# Fitting a minibinder to an Acinetobacter PadR protein

How do you grip a surface that is part greasy helix, part charged helix and part glycine-rich loop? Nonpolar patches need covering, exposed backbone needs hydrogen-bond partners, and acids and bases lie side by side. That is the problem posed by our target, a transcription regulator PadR N-terminal domain-containing protein from Acinetobacter. Every structure and every change in binding here is computed, and none is measured.

Here is the target: MQSRKTQRQRGFGHGGLRLVVLHFLSQQPRHGYELIKVIGELTKDLYRPSPGVLYPLLAELEQKQLIKQCPAEGDGRKQCYQLTAAGRQRYQEEELQIEQLLQHVLRWTKYPKLVVQAIEDFRYELHDHLSQHALDDEQAQKFVLILKQTLEQVKQL

And here is our starting binder, 64 residues long: SKEERLERLLDFLMMLLIAAKDNEKRSKEVHELFEYVFVNGDDLTDEEIEEAEEIAERLKKKIF

Predicted complex (target, then binder):
């Protein structure tokens, strides 16, 4: 019987930068500097990975045989990366997680800075409050009414 | 869950990146913390996540 505690493939973990890199390499082969550029474009320059973090991540993905360098061309430099067959399989296995991350990132870029700050403050404080306080039925109904009224006011702007 | 906690932390840090956009020192500090969390993800221990959350709160106070 297979254990559900089998060890995962080792590396720089299963963080968000790895998922975004797999996403962009699934589209086409890319140089490391292109990855910095397209990640910046995705986030409307809210975040650009530093080279000192990105290139070690690419080296780790290459060591794990999830990516490989493109064939040498021109002056023989090998700074272009592409998914291997194993890398494409890993992308497919993580496709839902990647989509959820991309939706999160894109949500950040759709709103004015002030609105983004207010929404995230609200979400953070609300989650913290509710994790510590249960609402009874009357309180839950009032909570829903407050949210509906707030949304209607926002729609009238 | 740990994943939800990490997502909330990343959202908070992204808000701080937006808020600190015009402050080079604070922007750099937030960027480093965001990148630390974003790269390591679920490899972070609960203690490391708690420490990152504490640092993020201190950065918020410096920015605002």
């Amino acid at each position: 019987m297979q254990s559900r505690k089998t060890q995962r493939q080792r590396g720089f973990g299963h963080g968000g930068l790895r998922l975004v890199v797999l996403h962009f390499l699934s589209q086409q082969p890319r140089h490391g500097y292109e990855l910095i550029k397209v990640i910046g474009e995705l986030t409307k320059d809210l975040y650009r990975p530093s080279p000192g973090v990105l290139y070690p991540l690419l080296a780790e993905l290459e060591q794990k045989q999830l990516i490989k360098q493109c064939p040498a061309e021109g002056d023989g430099r090998k700074q272009c990366y592409q998914l291997t067959a194993a890398g494409r399989q890993r992308y497919q296995e993580e496709e839902l997680q990647i989509e959820q991350l991309l939706q999160h990132v894109l949500r950040w870029t759709k709103y004015p800075k002030l609105v983004v700050q207010a929404i995230e403050d609200f979400r953070y404080e609300l989650h913290d409050h509710l994790s510590q306080h249960a609402l009874d039925d009357e309180q839950a109904q009032k909570f829903v009414l407050i949210l509906k009224q707030t949304l209607e006011q926002v729609k009238q702007l | 869950s740990k994943e939800e906690r990490l997502e909330r932390l990343l959202d908070f840090l992204m808000m701080l990146l937006i808020a600190a956009k015009d402050n080079e020192k604070r922007s750099k500090e937030v960027h480093e913390l965001f990148e630390y969390v974003f790269v390591n993800g679920d490899d972070l221990t609960d203690e490391e996540i708690e420490e990152a959350e504490e640092i993020a709160e201190r950065l918020k106070k410096k920015i605002f």

Each step edits the best design so far, which I'll call the incumbent, and is judged against it.

## 1. Positions 14, 34, 40 and 41

The variant with M to F at position 14, F to M at 34, N to F at 40 and G to T at 41 shows much poorer predicted binding. Binder F14 keeps the methionine's partners, target L46 and W108, while position 34 trades target Y47 for W108. Binder F40 only grazes the target's glycine-rich loop, and T41 gains a hydrogen bond to the backbone of target G16. These contacts don't explain so large a loss, and we keep the starting design.

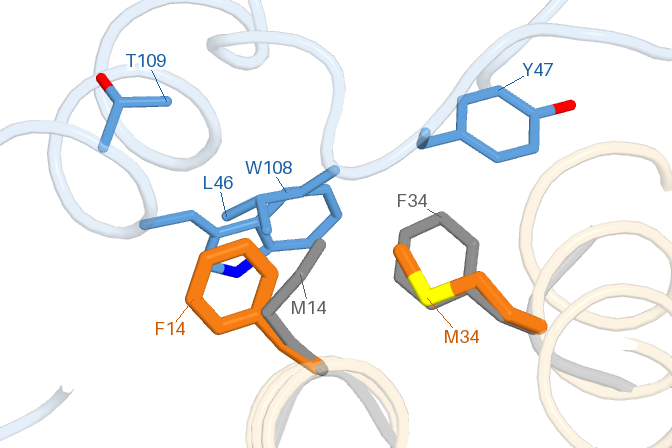
M to F at 14 and F to M at 34 near target L46, Y47, W108 and T109, old binder laid onto the new pose; old side chains are gray, new ones orange and target residues blue. Here and below, any dashes link polar atoms that lie close in one sampled model; a bond that most other predictions lack is treated as absent in the text.

## 2. Position 7

Introducing E to Y at position 7, in the binder's first helix, increases its predicted affinity. The glutamate hardly reaches target H104, whereas the tyrosine lies against target F12, L101 and H104. Binder L6 and L10 also pick up target F12 and W108. An aromatic ring probably covers this largely nonpolar patch better than a carboxylate can. This becomes the incumbent.

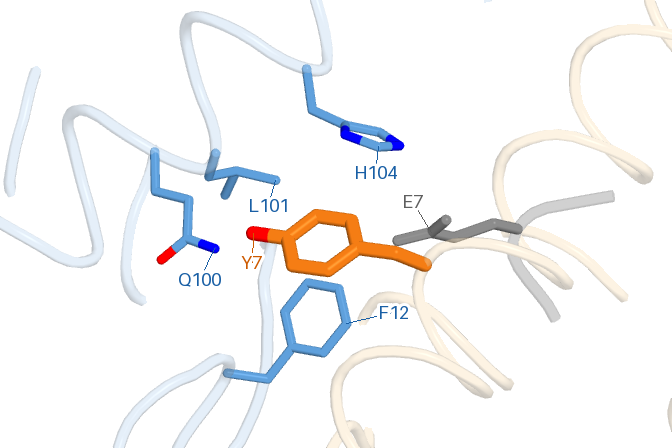
E to Y at 7, with target F12, Q100, L101 and H104.

## 3. Positions 11, 17, 34 and 64

If I had to sum up the prediction for D to Q at position 11, L to H at 17, F to V at 34 and F to W at 64, it'd be far worse. No reliable complex emerges. In the incumbent, D11 hydrogen-bonds to target H104 and W108, and F34 rests against target Y47 and W108; the other two contribute little contact. Valine may cover those rings poorly, but four edits share the blame.

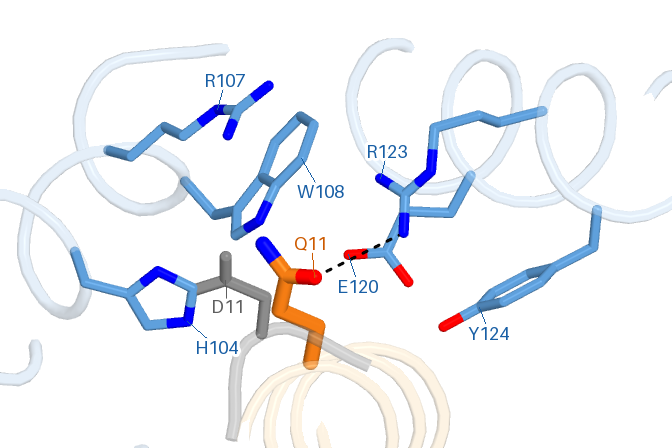
D to Q at 11, with target H104, R107, W108, E120, R123 and Y124.

## 4. Position 45

Next is T to H at position 45. The computed verdict: a roughly equivalent binder. Neither side chain at this loop position holds a steady target contact. A hydrogen bond appears from binder E3 to the backbone of target G11, without evident benefit, so the incumbent stays.

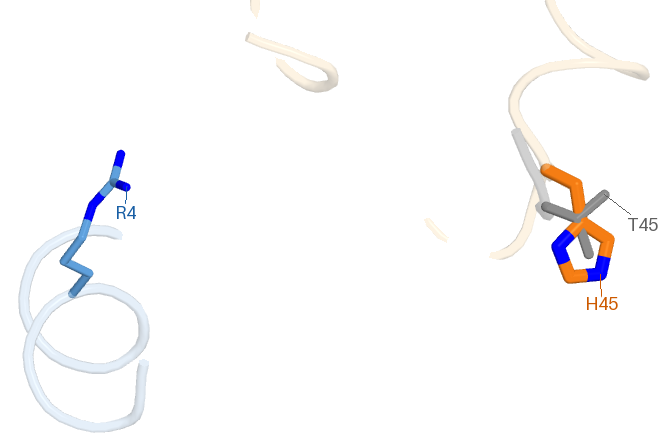
T to H at 45, with target R4.

## 5. Positions 1, 17, 31 and 43

Relative to the incumbent, S to V at position 1, L to A at 17, H to L at 31 and D to S at 43 seem to strongly disfavor the predicted complex. The binder's placement becomes uncertain. Binder H31 normally touches target Y47 and hydrogen-bonds to the backbone of R48, a bond leucine's side chain cannot make. Binder D43 bonds to target H14. Losing either bond could matter, though neither edit is tested alone.

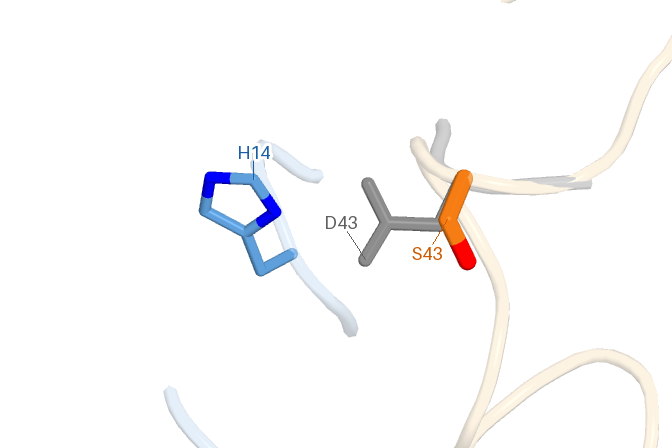
D to S at 43 beside target H14, with the variant laid onto the earlier pose.

## 6. Positions 2, 7 and 35

What K to L at position 2, Y to S at 7 and E to L at 35 do to predicted binding is weaken it sharply, leaving no dependable pose. Serine gives up the ring we gained at 7. Leucine cannot reproduce the hydrogen bonds from binder E35, in the second helix, to target Y47 and S50. Either loss is a plausible cause.

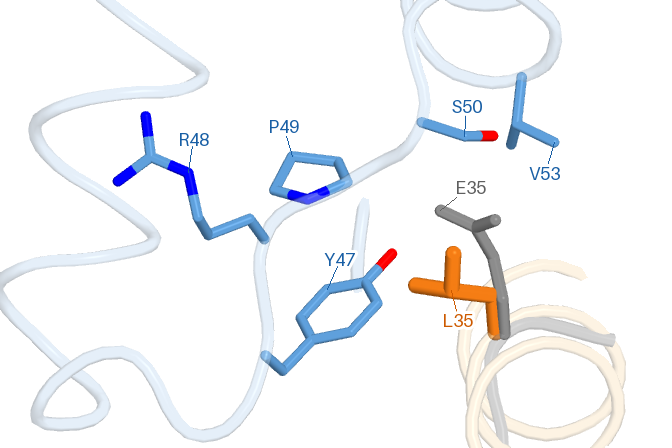
E to L at 35 near target Y47, R48, P49, S50 and V53, with the variant laid onto the earlier pose.

## 7. Positions 27, 40 and 42

The variant with S to Y at position 27, N to G at 40 and D to E at 42 shows better predicted binding. Where serine has no steady partner, binder Y27 reaches the backbone of target L46 with a hydrogen bond. Position 40 still only brushes the glycine-rich loop, and E42 keeps a backbone bond to target G13 while losing contact with F12. The tyrosine's reach is a tempting explanation, but it isn't isolated. All three edits carry forward.

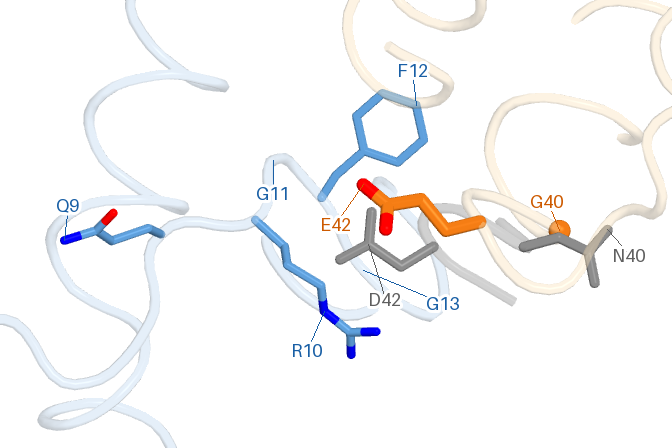
D to E at 42 and N to G at 40, with target Q9, R10, G11, F12 and G13.

## 8. Positions 8, 11, 29 and 60

Introducing R to G at position 8, D to S at 11, E to Q at 29 and K to R at 60 raises predicted affinity. Binder S11 still hydrogen-bonds to target W108 and H104, the latter through its backbone. It gives up the aspartate's salt bridges to target R107 and R123, but also its likely repulsion from E120.

In the third helix, K60 only skims target E125, whereas R60 forms salt bridges with target E120 and D121 and leans on Y124, despite nearby R123. Positions 8 and 29 make no steady contact. My inference is that the new charges suit the target's acidic patch better. All four edits join the incumbent.

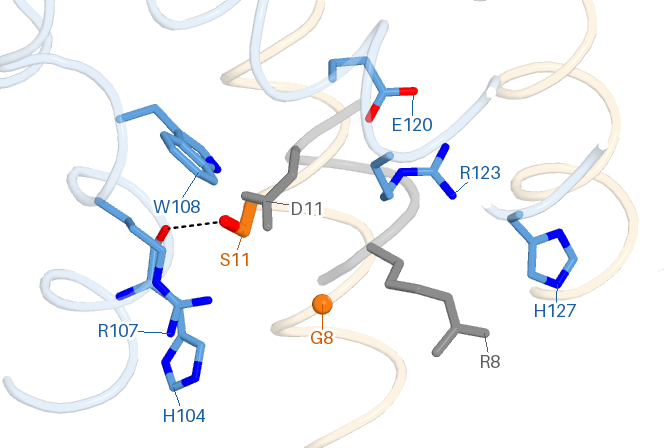
D to S at 11 and R to G at 8, with target H104, R107, W108, E120, R123 and H127.

## 9. Positions 2, 12, 38 and 43

Take K to R at position 2, F to L at 12, F to I at 38 and D to E at 43: the prediction, in short, is much worse. The binder shifts, and none of the four holds a steady contact. In the incumbent, F38 nestles among target G16, L17, V20, Y47 and L101, with backbone hydrogen bonds to the first two. A shorter, branched isoleucine may fail to fill that space, although the bond from binder D43 to target H14 goes too.

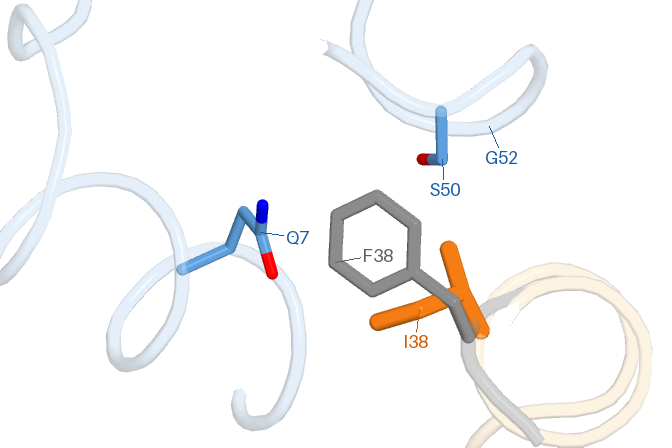
F to I at 38 with target Q7, S50 and G52, the old binder laid onto the new pose.

## 10. Positions 2, 18 and 64

Now K to F at position 2, I to L at 18 and F to W at 64. The computed verdict: a badly impaired binder, with no settled pose. Binder I18 fits among target L46, W108, K113 and V116, and F64 now lies along target Q117, E120 and D121. Both replacements are chemically conservative, so shape may matter, but we can't separate the three edits.

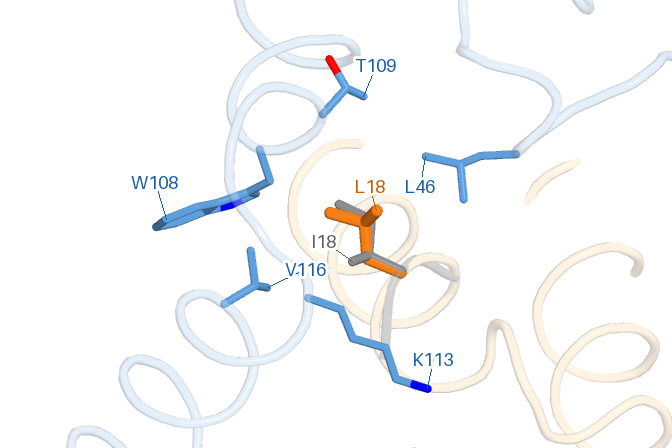
I to L at 18 among target L46, W108, T109, K113 and V116, with the variant laid onto the earlier pose.

## 11. Positions 15, 27 and 64

Against the incumbent, M to N at position 15, Y to H at 27 and F to H at 64 are predicted to disfavor the complex heavily. No trustworthy arrangement is found. Binder M15 spans target W108, V116 and E120, a mostly nonpolar seat for a short, polar asparagine. Histidine may also fall short of the backbone of target D45 and L46, where Y27 bonds, and it alters the ring at 64.

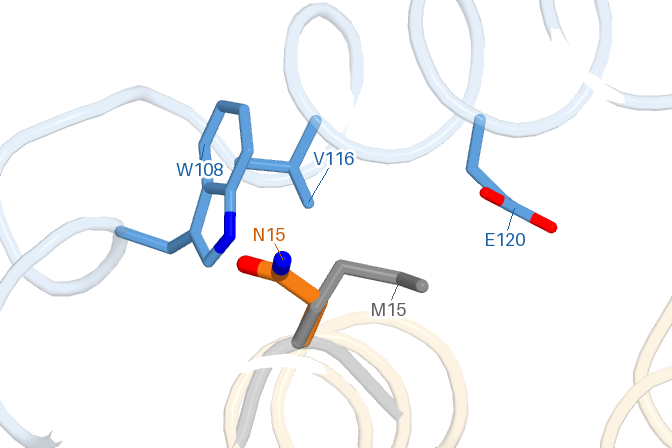
M to N at 15 near target W108, V116 and E120, with the variant laid onto the earlier pose.

## 12. Positions 27, 40, 41 and 42

The effect of Y to I at position 27, G to Y at 40, G to S at 41 and E to L at 42 is to weaken predicted binding greatly. The pose becomes unreliable. Isoleucine has no hydroxyl to replace the tyrosine's. The other three positions only skirt the target's glycine-rich loop, but replacing two glycines could strain the binder's turn or crowd that loop.

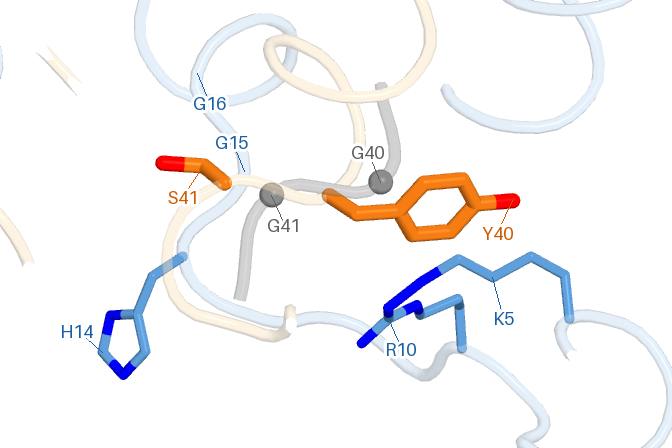
G to Y at 40 and G to S at 41, with target K5, R10, H14, G15 and G16.

## 13. Position 64

The variant with just F to H at position 64 shows far poorer predicted binding. This one edit is enough to leave the complex without a credible pose. Target Q117, E120 and D121 are polar, but phenylalanine presumably covers the nonpolar stems of their side chains better than histidine does. This edit could also account for step 11, so we can say less about its companions there.

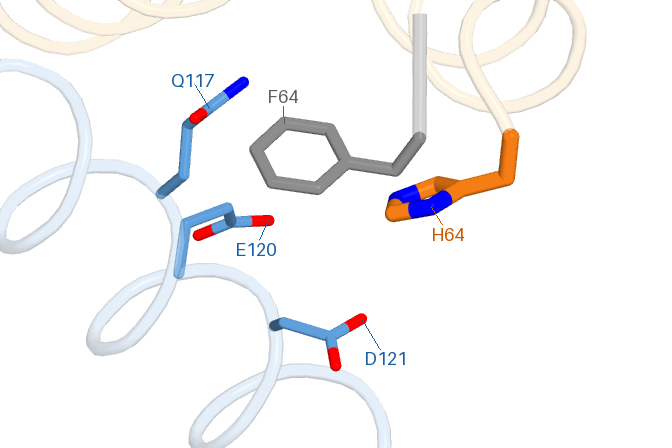
F to H at 64 near target Q117, E120 and D121, with the variant laid onto the earlier pose.

## 14. Positions 7, 19, 35 and 43

Introducing Y to A at position 7, A to G at 19, E to Q at 35 and D to E at 43 cuts predicted affinity steeply, and the binder finds no secure placement. Alanine removes the ring from target Q100, L101 and H104. Glycine may loosen the first helix, and glutamine changes the bonding offered to target Y47 and S50. Position 43's link to target H14 is also at risk.

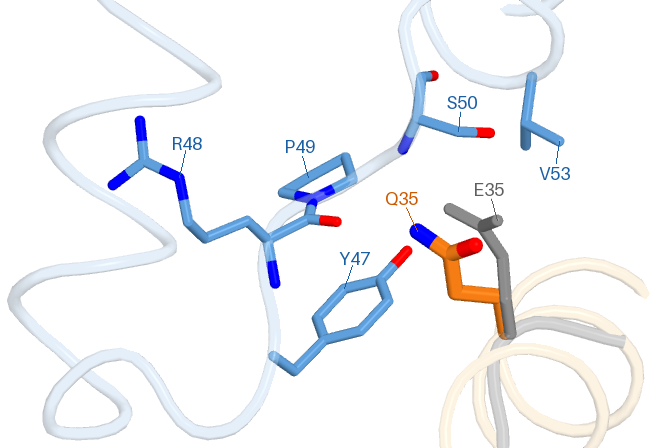
E to Q at 35 near target Y47, R48, P49, S50 and V53, with the variant laid onto the earlier pose.

## 15. Positions 12, 15 and 42

Summing up F to R at position 12, M to F at 15 and E to Q at 42, I'd call the prediction far worse. The binder moves, all three positions lack steady contacts, and binder I18 loses target K113. Only M15 has substantial contact beforehand, so perhaps a rigid ring cannot follow methionine's path between target W108 and V116. The other edits may contribute.

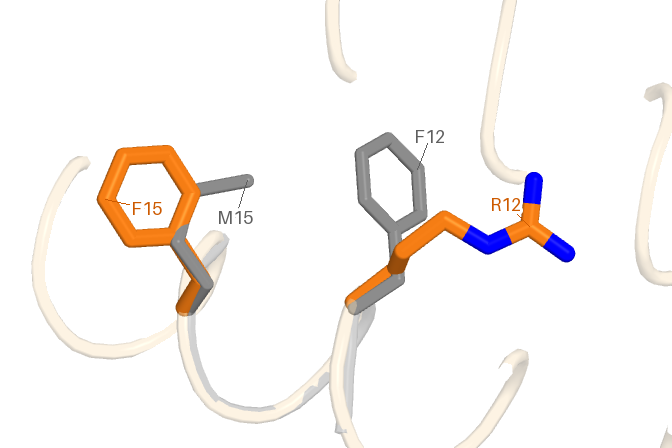
M to F at 15 and F to R at 12, the old binder laid onto the new pose, with no target residue near enough to draw.

## 16. Position 14

Here is M to S at position 14. The computed verdict: about an equal binder. Methionine touches target T43, L46, V105 and T109; serine instead hydrogen-bonds to the backbone of V105. Binder I18 picks up target T109 and F34 picks up V105, which may compensate. The incumbent keeps its methionine.

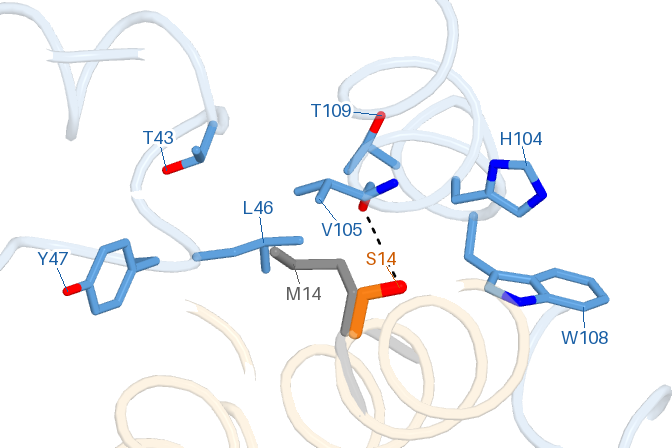
M to S at 14, with target T43, L46, Y47, H104, V105, W108 and T109.

## What this target wants

The best design comes from step 8 and carries the edits of steps 2, 7 and 8. Its interface is confidently modelled, and it is predicted to bind far better than the start.

Its sequence is: SKEERLYGLLSFLMMLLIAAKDNEKRYKQVHELFEYVFVGGEDLTDEEIEEAEEIAERLRKKIF

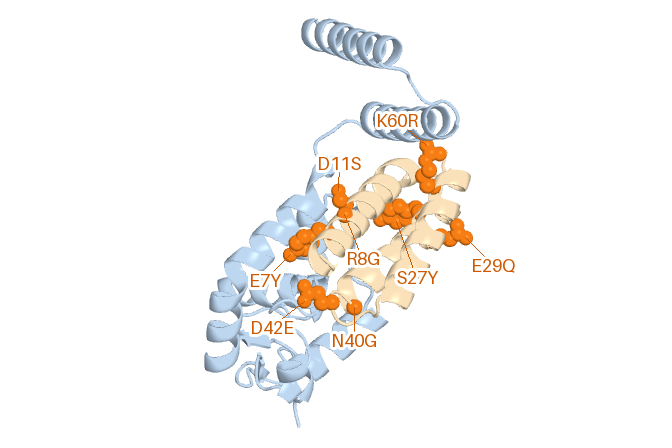
The final complex, target pale blue and binder pale orange, with side chains that differ from the start as orange spheres.

The predictions favor aromatic cover at both ends of the binder: tyrosine at 7 against target L101 and H104, and phenylalanine at 64, where histidine is one to avoid. Those preferences rest on single edits, as does the tolerance for serine at 14 and histidine at 45.

The rest comes from contacts and grouped edits, so hold it more loosely. Along the binder's first helix, the predictions favor a small hydrogen-bonding residue at 11, with nonpolar M15 and I18 around target W108 and V116. Along the second, they favor F34 against target Y47, a well-enclosed F38, and Y27, H31 and E35 hydrogen-bonding to the target's loop from D45 to S50. Binder D43 pairs with target H14, while D22 and R60 meet opposite charges at target K113 and at E120 and D121.

They argue against shrinking the aromatic anchors, swapping those hydrogen-bonding groups for hydrocarbon, or adding bulk at binder positions 40 and 41.